The target is the very short patch repair endonuclease from Alphaproteobacteria.

Target sequence: MDATRSRIMRAVKSSNTGPERALRRALHARGFRFRLNDASLPGAPDIVLPRWRAVIFVHGCFWHRHDCPRGARTPATNVDYWTRKLSRNAERDRENAKALRALGWRVRIVWECELKPIDGAANAAARWLRRATPTRRGHR

Starting minibinder sequence: HFTESQKESIIFLQENAKKLRKILKAVLKVVKDPEARRKLRKSFRRFRKAVKKSAKTGKTDEAYVAREEFKELALYYLAQ

A model of the two together, with the target as the first chain:
């Protein structure tokens, strides 16, 4: 696959930035600091919070087979192709979460449908993050 | 009357449609098969229509599904 096609594919994959950005702003407003899209970690998690030893994936419901009205709908065409593709995505998601947890990271999935409203999703994520004690400079 | 959450979703979907329209143009520059191009345009039109319907009804799930169907179709043909 050439570089032009690869760039277009990345643009397609990153086109759903609004709700993810809103979640990031809401977490930042709540005092959380993070890195984005860390390619050095399994699955390149969308939000990486090292002080909380945590990663958050923001998943599109259709693409990642969420059990909700958006994710449960079967494509109208090329059903076999999409069924296999979406099943591989779900399997890859499980493998990445397992690998991250083996490396000592806590993993949370935030589904796009749960970002209505954004403050509810941010509050739930914040509560989940705060279940752990944050790592301080000089703290092991 | 629409809730604030519904209004936010509708605005986001409208912005999505603008971005994906530009992406469709880029896809069509590299996807040459006439049937693939026809299917891509049809899928994008369906997404745009679903967004317009959401703006009238406040119900957004159909638009989000159509958005993902378009994205998957684009990725499929880009990988060919």
């Amino acid at each position: 696959m050439d570089a032009t096609r690869s760039r277009i594919m990345r643009a397609v994959k990153s086109s759903n930035t609004g709700p993810e950005r809103a979640l990031r702003r809401a977490l930042h407003a709540r005092g959380f600091r993070f890195r984005l899209n860390d390619a050095s970690l399994p699955g390149a998690p969308d939000i990486v919070l090292p002080r909380w030893r945590a990663v958050i994936f923001v998943h599109g419901c259709f693409w990642h087979r969420h059990d909700c009205p958006r994710g449960a709908r079967t494509p109208a065409t090329n059903v076999d192709y999409w069924t296999r593709k979406l099943s591989r995505n779900a399997e890859r998601d499980r493998e990445n979460a397992k690998a991250l947890r083996a490396l000592g990271w806590r993993v949370r999935i935030v589904w796009e449908c749960e970002l209505k409203p954004i403050d509810g999703a941010a509050n739930a994520a914040a509560r989940w993050l705060r279940r752990a004690t944050p790592t301080r400079r000089g703290h092991r | 009357h629409f809730t604030e959450s519904q209004k936010e979703s509708i605005i986001f979907l409208q912005e999505n449609a603008k971005k994906l329209r530009k992406i469709l143009k880029a896809v069509l520059k590299v996807v040459k098969d006439p049937e693939a191009r026809r299917k891509l345009r049809k899928s994008f039109r369906r997404f745009r229509k679903a967004v317009k319907k959401s703006a009238k009804t406040g119900k957004t799930d159909e638009a989000y599904v159509a958005r993902e169907e378009f994205k998957e179709l684009a990725l499929y043909y880009l990988a060919q």

All structures and binding effects below come from computation rather than measurement.

## Mutant 1: K71Q

The mutation under evaluation is K71Q, and the resulting binder is predicted to hold the target far more tightly than the starting design. In the binder's third helix, Lys71 lies against target Val12 and hydrogen-bonds to target Asn16. Gln71 keeps these contacts, adds a hydrogen bond to target Ser15 and reaches target Trp63. A neutral amide, able to both donate and accept hydrogen bonds, may suit this partly hydrophobic site better than a positive charge. Elsewhere, binder Glu15 gains a salt bridge to target Arg21, while binder Asp61 loses its own to target Arg70. K71Q is carried forward.

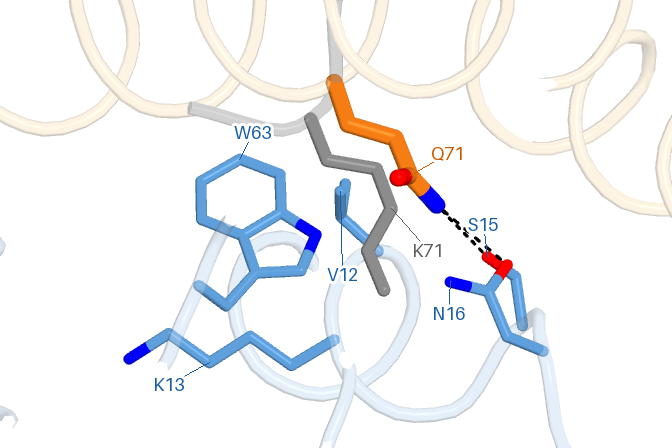
K71Q beside target Val12, Ser15, Asn16 and Trp63, with the old side chain in gray, the new one in orange and target residues in blue. Dashes in these pictures mark polar contacts in a single prediction; the text follows the consensus of the predictions, so the two can differ.

## Mutant 2: Y64E

By the model's reckoning, the Y64E mutant is a stronger binder than the best design so far. Tyr64, also in the third helix, rests against target Arg70 and Lys116. Glu64 forms salt bridges with both, so the gain plausibly comes from giving these positive side chains a negative partner. Binder Thr60 also picks up a hydrogen bond to target Lys116, though binder Gln71 loses its bond to target Asn16. The best design so far now carries K71Q+Y64E.

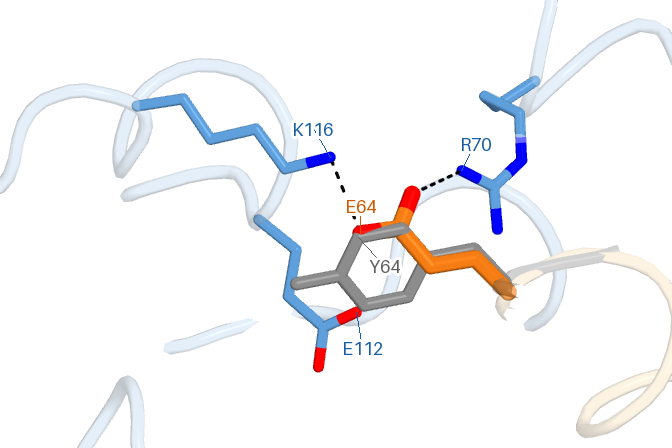
Y64E with target Arg70, Glu112 and Lys116.

## Mutant 3: E72A

E72A probably makes little difference to binding. Binder Glu72 touches target Phe62, Pro75 and Trp82, forms a salt bridge with Arg73, and hydrogen-bonds to Ala76 and Trp82. Ala72 keeps only the packing against Pro75 and Trp82. Binder Glu69 takes over the hydrogen bond to the target's Ala76 backbone, which may offset the loss. Glu72 stays.

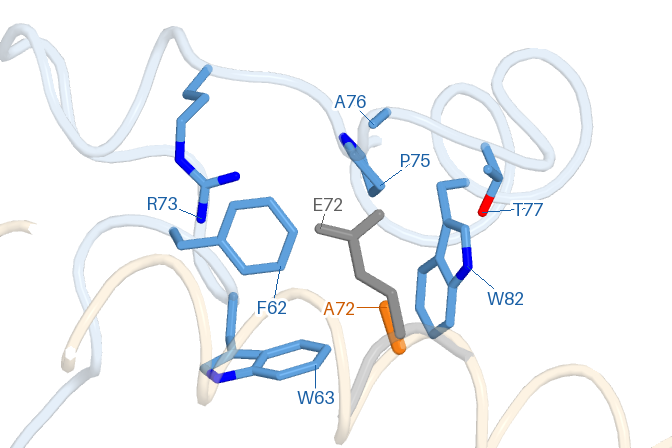
E72A with target Phe62, Arg73, Pro75, Ala76 and Trp82.

## Mutant 4: E68S

With E68S, the binder is expected to be far looser than the best design so far. Glu68, in the third helix, lies against target Phe62 and pairs with target Arg70 and Arg73. Ser68 only grazes Arg73, and binder Glu72 loses its hydrogen bonds to target Ala76 and Trp82. Serine seems to lack both the reach and the charge to engage these arginines. The mutation is dropped.

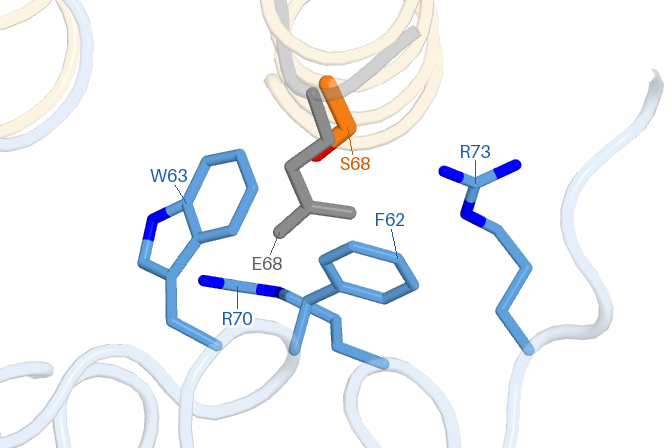
E68S with target Phe62, Trp63, Arg70 and Arg73.

## Mutant 5: F12N

The model rates the F12N mutant about as good a binder as the best design so far. Phe12, in the binder's first helix, covers target Gly18, Pro19 and Ala22. Asn12 gives up that packing and hydrogen-bonds to target Asn16. Either the new bond compensates or the ring contributes little. Phe12 is retained.

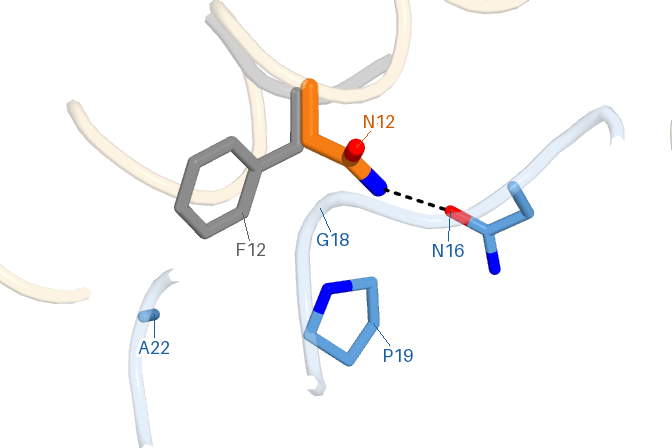
F12N with target Asn16, Gly18, Pro19 and Ala22.

## Mutant 6: E62A

E62A is predicted to leave binding essentially unchanged. Although binder position 62 is in the third helix, neither glutamate nor alanine makes a lasting contact with the target there. A negative charge apparently does little without a partner in reach. The mutation is not kept.

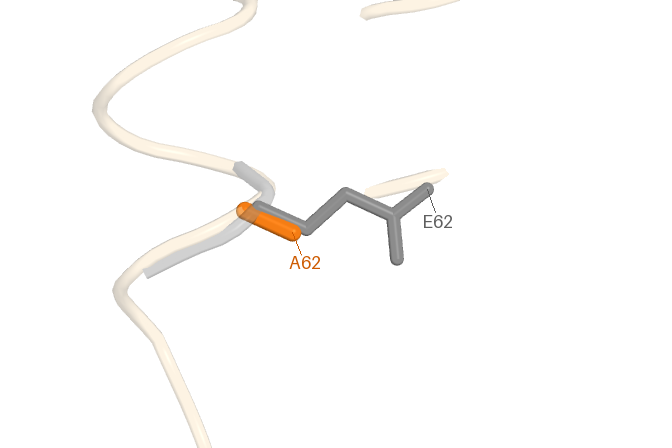
E62A, with no target residue close enough to be drawn.

## Mutant 7: L75V

Here the mutation is L75V, and the computed binding is looser than in the best design so far. Binder Leu75 sits in a largely hydrophobic pocket formed by target Met9, Val12, Lys13, Trp63 and Trp82. Val75 touches the same residues, so the contacts alone say little about the decline. The shorter side chain may fill the pocket less well, and valine is also less suited to a helix. Binder Glu72 loses its backbone hydrogen bond to target Trp82. Leu75 stays.

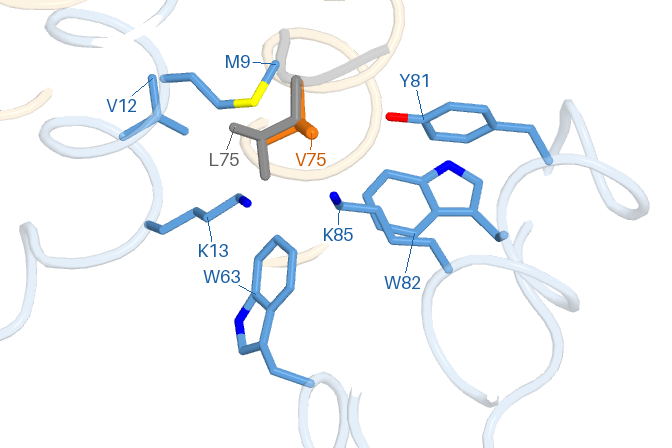
L75V with target Met9, Val12, Lys13, Trp63 and Trp82.

## Mutant 8: E72W

In the model, the E72W mutant is a much weaker binder than the best design so far. Trp72 lies against target Phe62, Trp63 and Trp82, but loses the glutamate's polar bonds and its contact with target Pro75. Binder Glu69 also comes away from target Ala76. Since alanine is tolerated without those polar bonds, the likelier problem is that the bulky ring disturbs the fit against this target loop. The mutation is discarded.

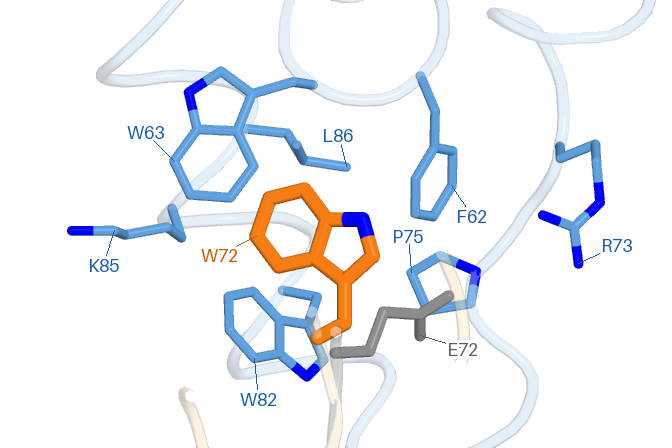
E72W with target Phe62, Trp63, Arg73, Pro75 and Trp82.

## Mutant 9: E64M

E64M probably impairs binding severely. The salt bridges from binder Glu64 to target Arg70 and Lys116 disappear, and Met64 merely brushes Arg70. Binder Asn16 also loses contacts with target Ser15 and Asn16. As with tyrosine, an uncharged side chain appears to be a poorer partner for this basic patch. Glu64 is retained.

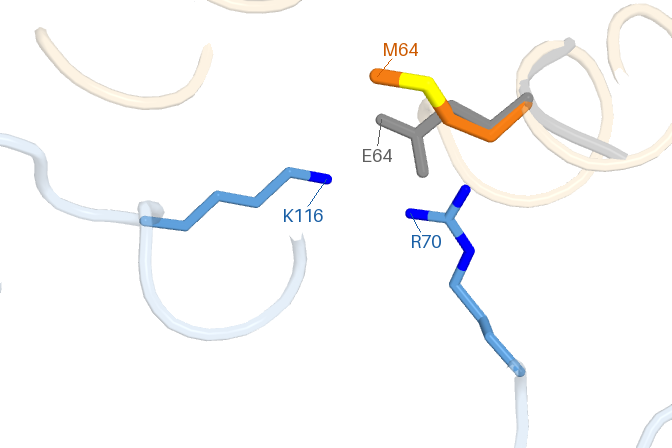
E64M with target Arg70 and Lys116.

## Mutant 10: R67A

The R67A mutation gives a binder predicted to be about as tight as the best design so far. Arg67, in the third helix, sits near the like charge of target Arg70, whereas Ala67 has no persistent target contact. Removing the charge might relieve repulsion, but no net benefit appears. Arg67 stays.

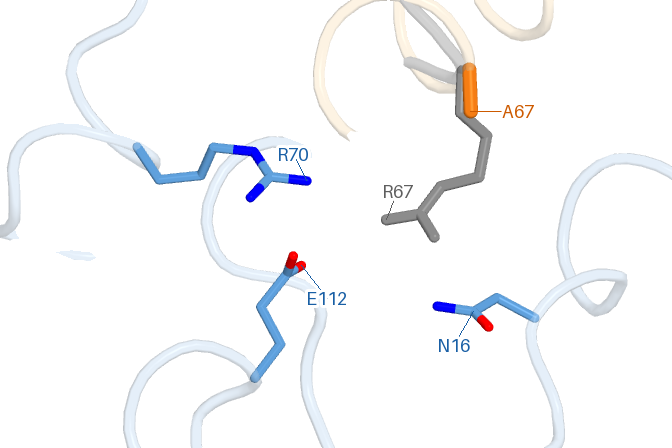
R67A with target Asn16, Arg70 and Glu112.

## Mutant 11: E64K

By the model's estimate, the E64K mutant is a weaker binder than the best design so far. Binder Lys64 still leans on target Arg70, but it puts a positive charge beside Arg70 and Lys116 where glutamate forms salt bridges. Losing that attraction is the likely cost. Repulsion cannot be the whole explanation, since neutral methionine also falls well short of glutamate. The mutation is dropped.

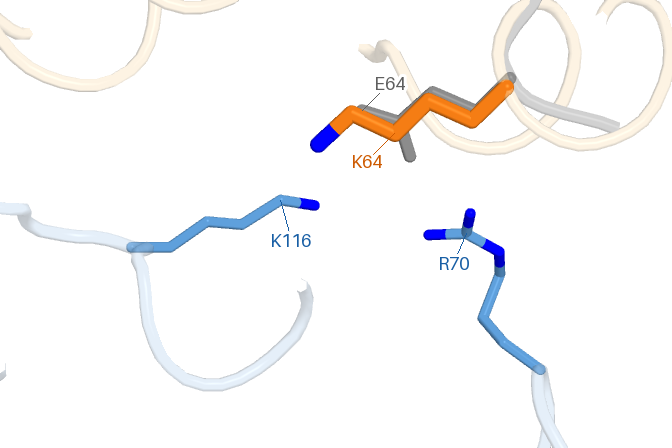
E64K with target Arg70 and Lys116.

## Mutant 12: Q71R

Q71R is expected to weaken binding sharply. Like glutamine, binder Arg71 hydrogen-bonds to target Ser15 and the Val12 backbone, and it adds a bond to the Lys13 backbone. However, it loses contact with target Trp63, and the binder's first helix gives up contacts with target Arg21, Ala22 and Pro117. Lysine and arginine both miss Trp63 and both trail glutamine by a wide margin, suggesting that a long, positive side chain fits poorly here. Gln71 is retained.

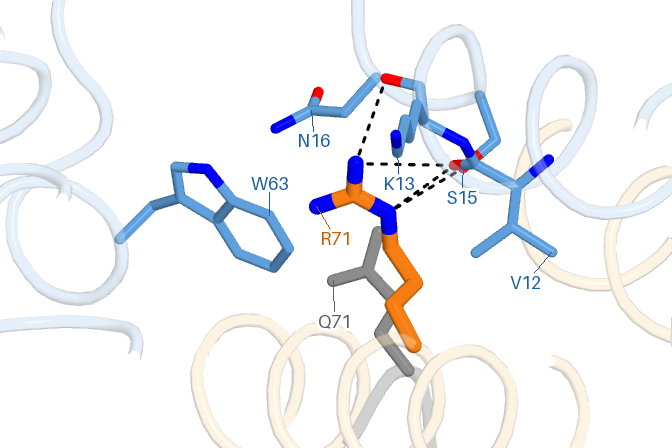
Q71R with target Val12, Lys13, Ser15 and Trp63.

## Mutant 13: E8Y

When E8Y is evaluated, the binder is computed to be about as tight as the best design so far. Glu8, in the first helix, only skims target Ala22 and Ile118, and Tyr8 settles on no target residue. The position seems too peripheral for a larger side chain to help. The mutation is not kept.

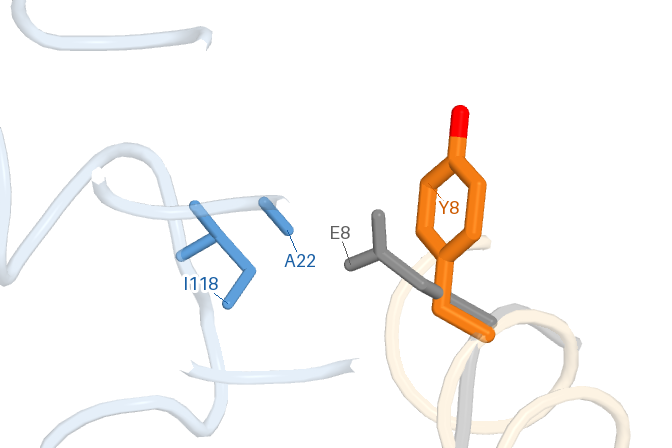
E8Y with target Ala22 and Ile118.

## Mutant 14: L78E

The model makes the L78E mutant a far weaker binder than the best design so far. Leu78, near the end of the binder's third helix, nestles against target Ile8 and Met9, while its backbone hydrogen-bonds to target Arg5. The mutant has no reliably predicted binding arrangement, so its contacts cannot be described. A charge forced against this hydrophobic surface is a plausible cause. Leu78 stays.

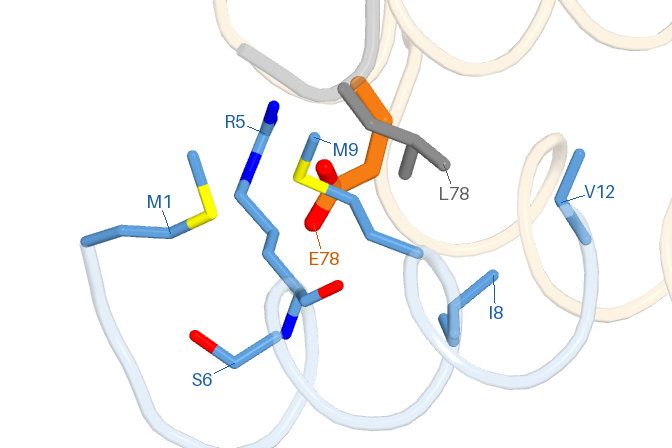
L78E, laid onto the earlier design's pose, with target Arg5, Ile8 and Met9.

## Mutant 15: N16A

N16A probably has no real effect on binding. In the first helix, binder Asn16 hydrogen-bonds to the side chain and backbone of target Ser15 and touches target Asn16. Ala16 makes only glancing contact with either, while binder Lys19 comes to rest on Ser15. The lost bonds may be worth little more than the bonds to water that replace them. The binder keeps Asn16.

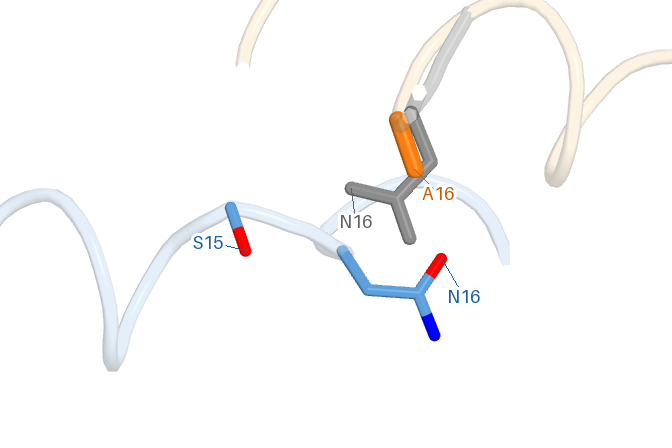
N16A with target Ser15 and Asn16.

## Mutant 16: S5D

The S5D mutation yields a binder modelled to be roughly as tight as the best design so far. Near the start of the binder's first helix, serine and aspartate both touch target Pro117. The added charge forms no salt bridge, which may be why it brings no gain. The mutation is not carried forward.

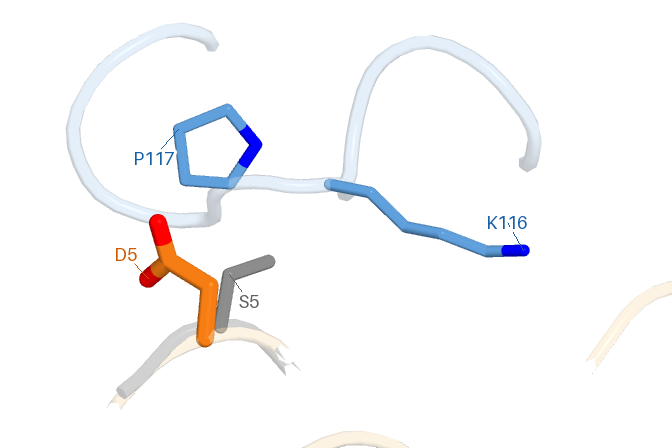
S5D with target Lys116 and Pro117.

## Mutant 17: E64R

According to the model, the E64R mutant is a weaker binder than the best design so far. Binder Arg64 lies against target Arg70, bringing like charges together, and glutamate's salt bridges to target Arg70 and Lys116 are gone. Tyrosine, methionine, lysine and arginine all trail glutamate, pointing to the negative charge as the useful feature. The contacts do not clearly explain why methionine costs more than either positive residue. Glu64 stays.

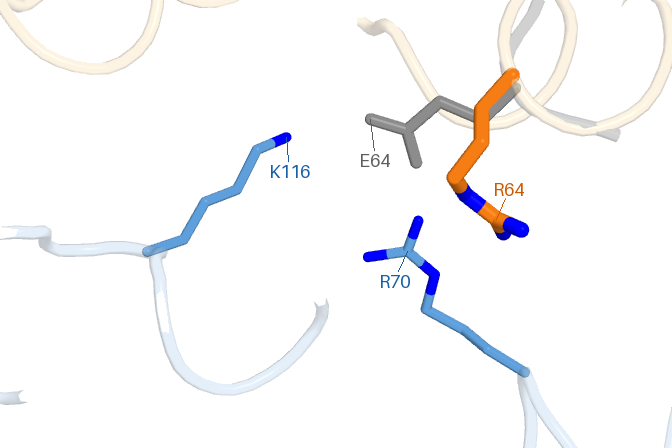
E64R with target Arg70 and Lys116.

## Mutant 18: S9T

S9T probably leaves binding much as it is. In the binder's first helix, Ser9 and Thr9 both make only marginal contact with target Lys116, so the extra methyl group seems to have little to engage. Binder Thr60 loses its hydrogen bond to that lysine without evident cost. The mutation is not kept.

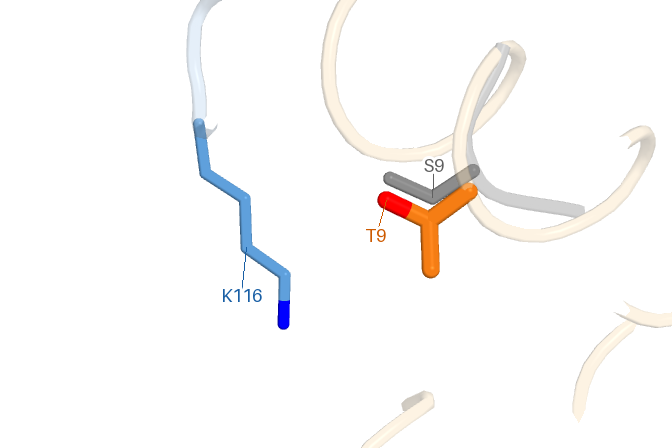
S9T with target Lys116.

## The resulting design

The best design overall is K71Q+Y64E, which has a confidently modelled interface and is predicted to bind far more strongly than the starting design.

Final sequence: HFTESQKESIIFLQENAKKLRKILKAVLKVVKDPEARRKLRKSFRRFRKAVKKSAKTGKTDEAEVAREEFQELALYYLAQ

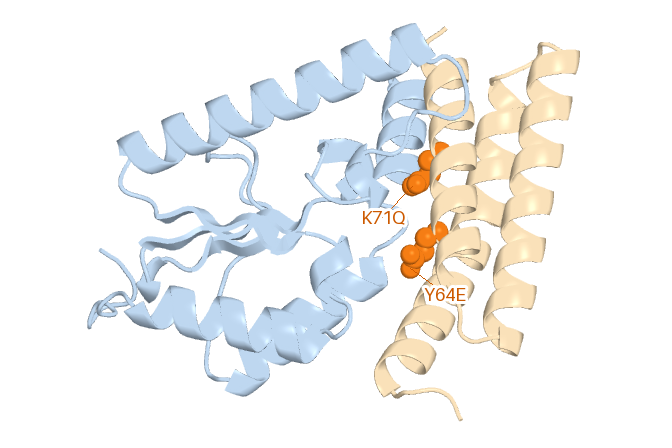
The whole final complex, with the target in pale blue, the binder in pale orange and the side chains that differ from the start as orange spheres.

The predictions favor a binder whose third helix carries the interface. Positions 64 and 68 want glutamate, facing the target's Arg70, Arg73 and Lys116. Position 71 wants neutral glutamine, which hydrogen-bonds to target Ser15 and the Val12 backbone while touching Trp63. Position 75 favors leucine in the pocket lined by target Met9, Val12, Trp63 and Trp82, as does position 78 against target Ile8 and Met9. Position 72 accepts glutamate or alanine.

The changes tried at binder positions 5, 8, 9, 12, 16, 62 and 67 have little predicted effect. Binder Ile23, Ala26 and Val30 pack along the target's first helix, but their importance is untested.

The predictions argue against neutral or positive replacements at binder position 64, a short uncharged residue at 68, a positive charge at 71, a bulky ring at 72, a shorter branched side chain at 75 and a negative charge at 78.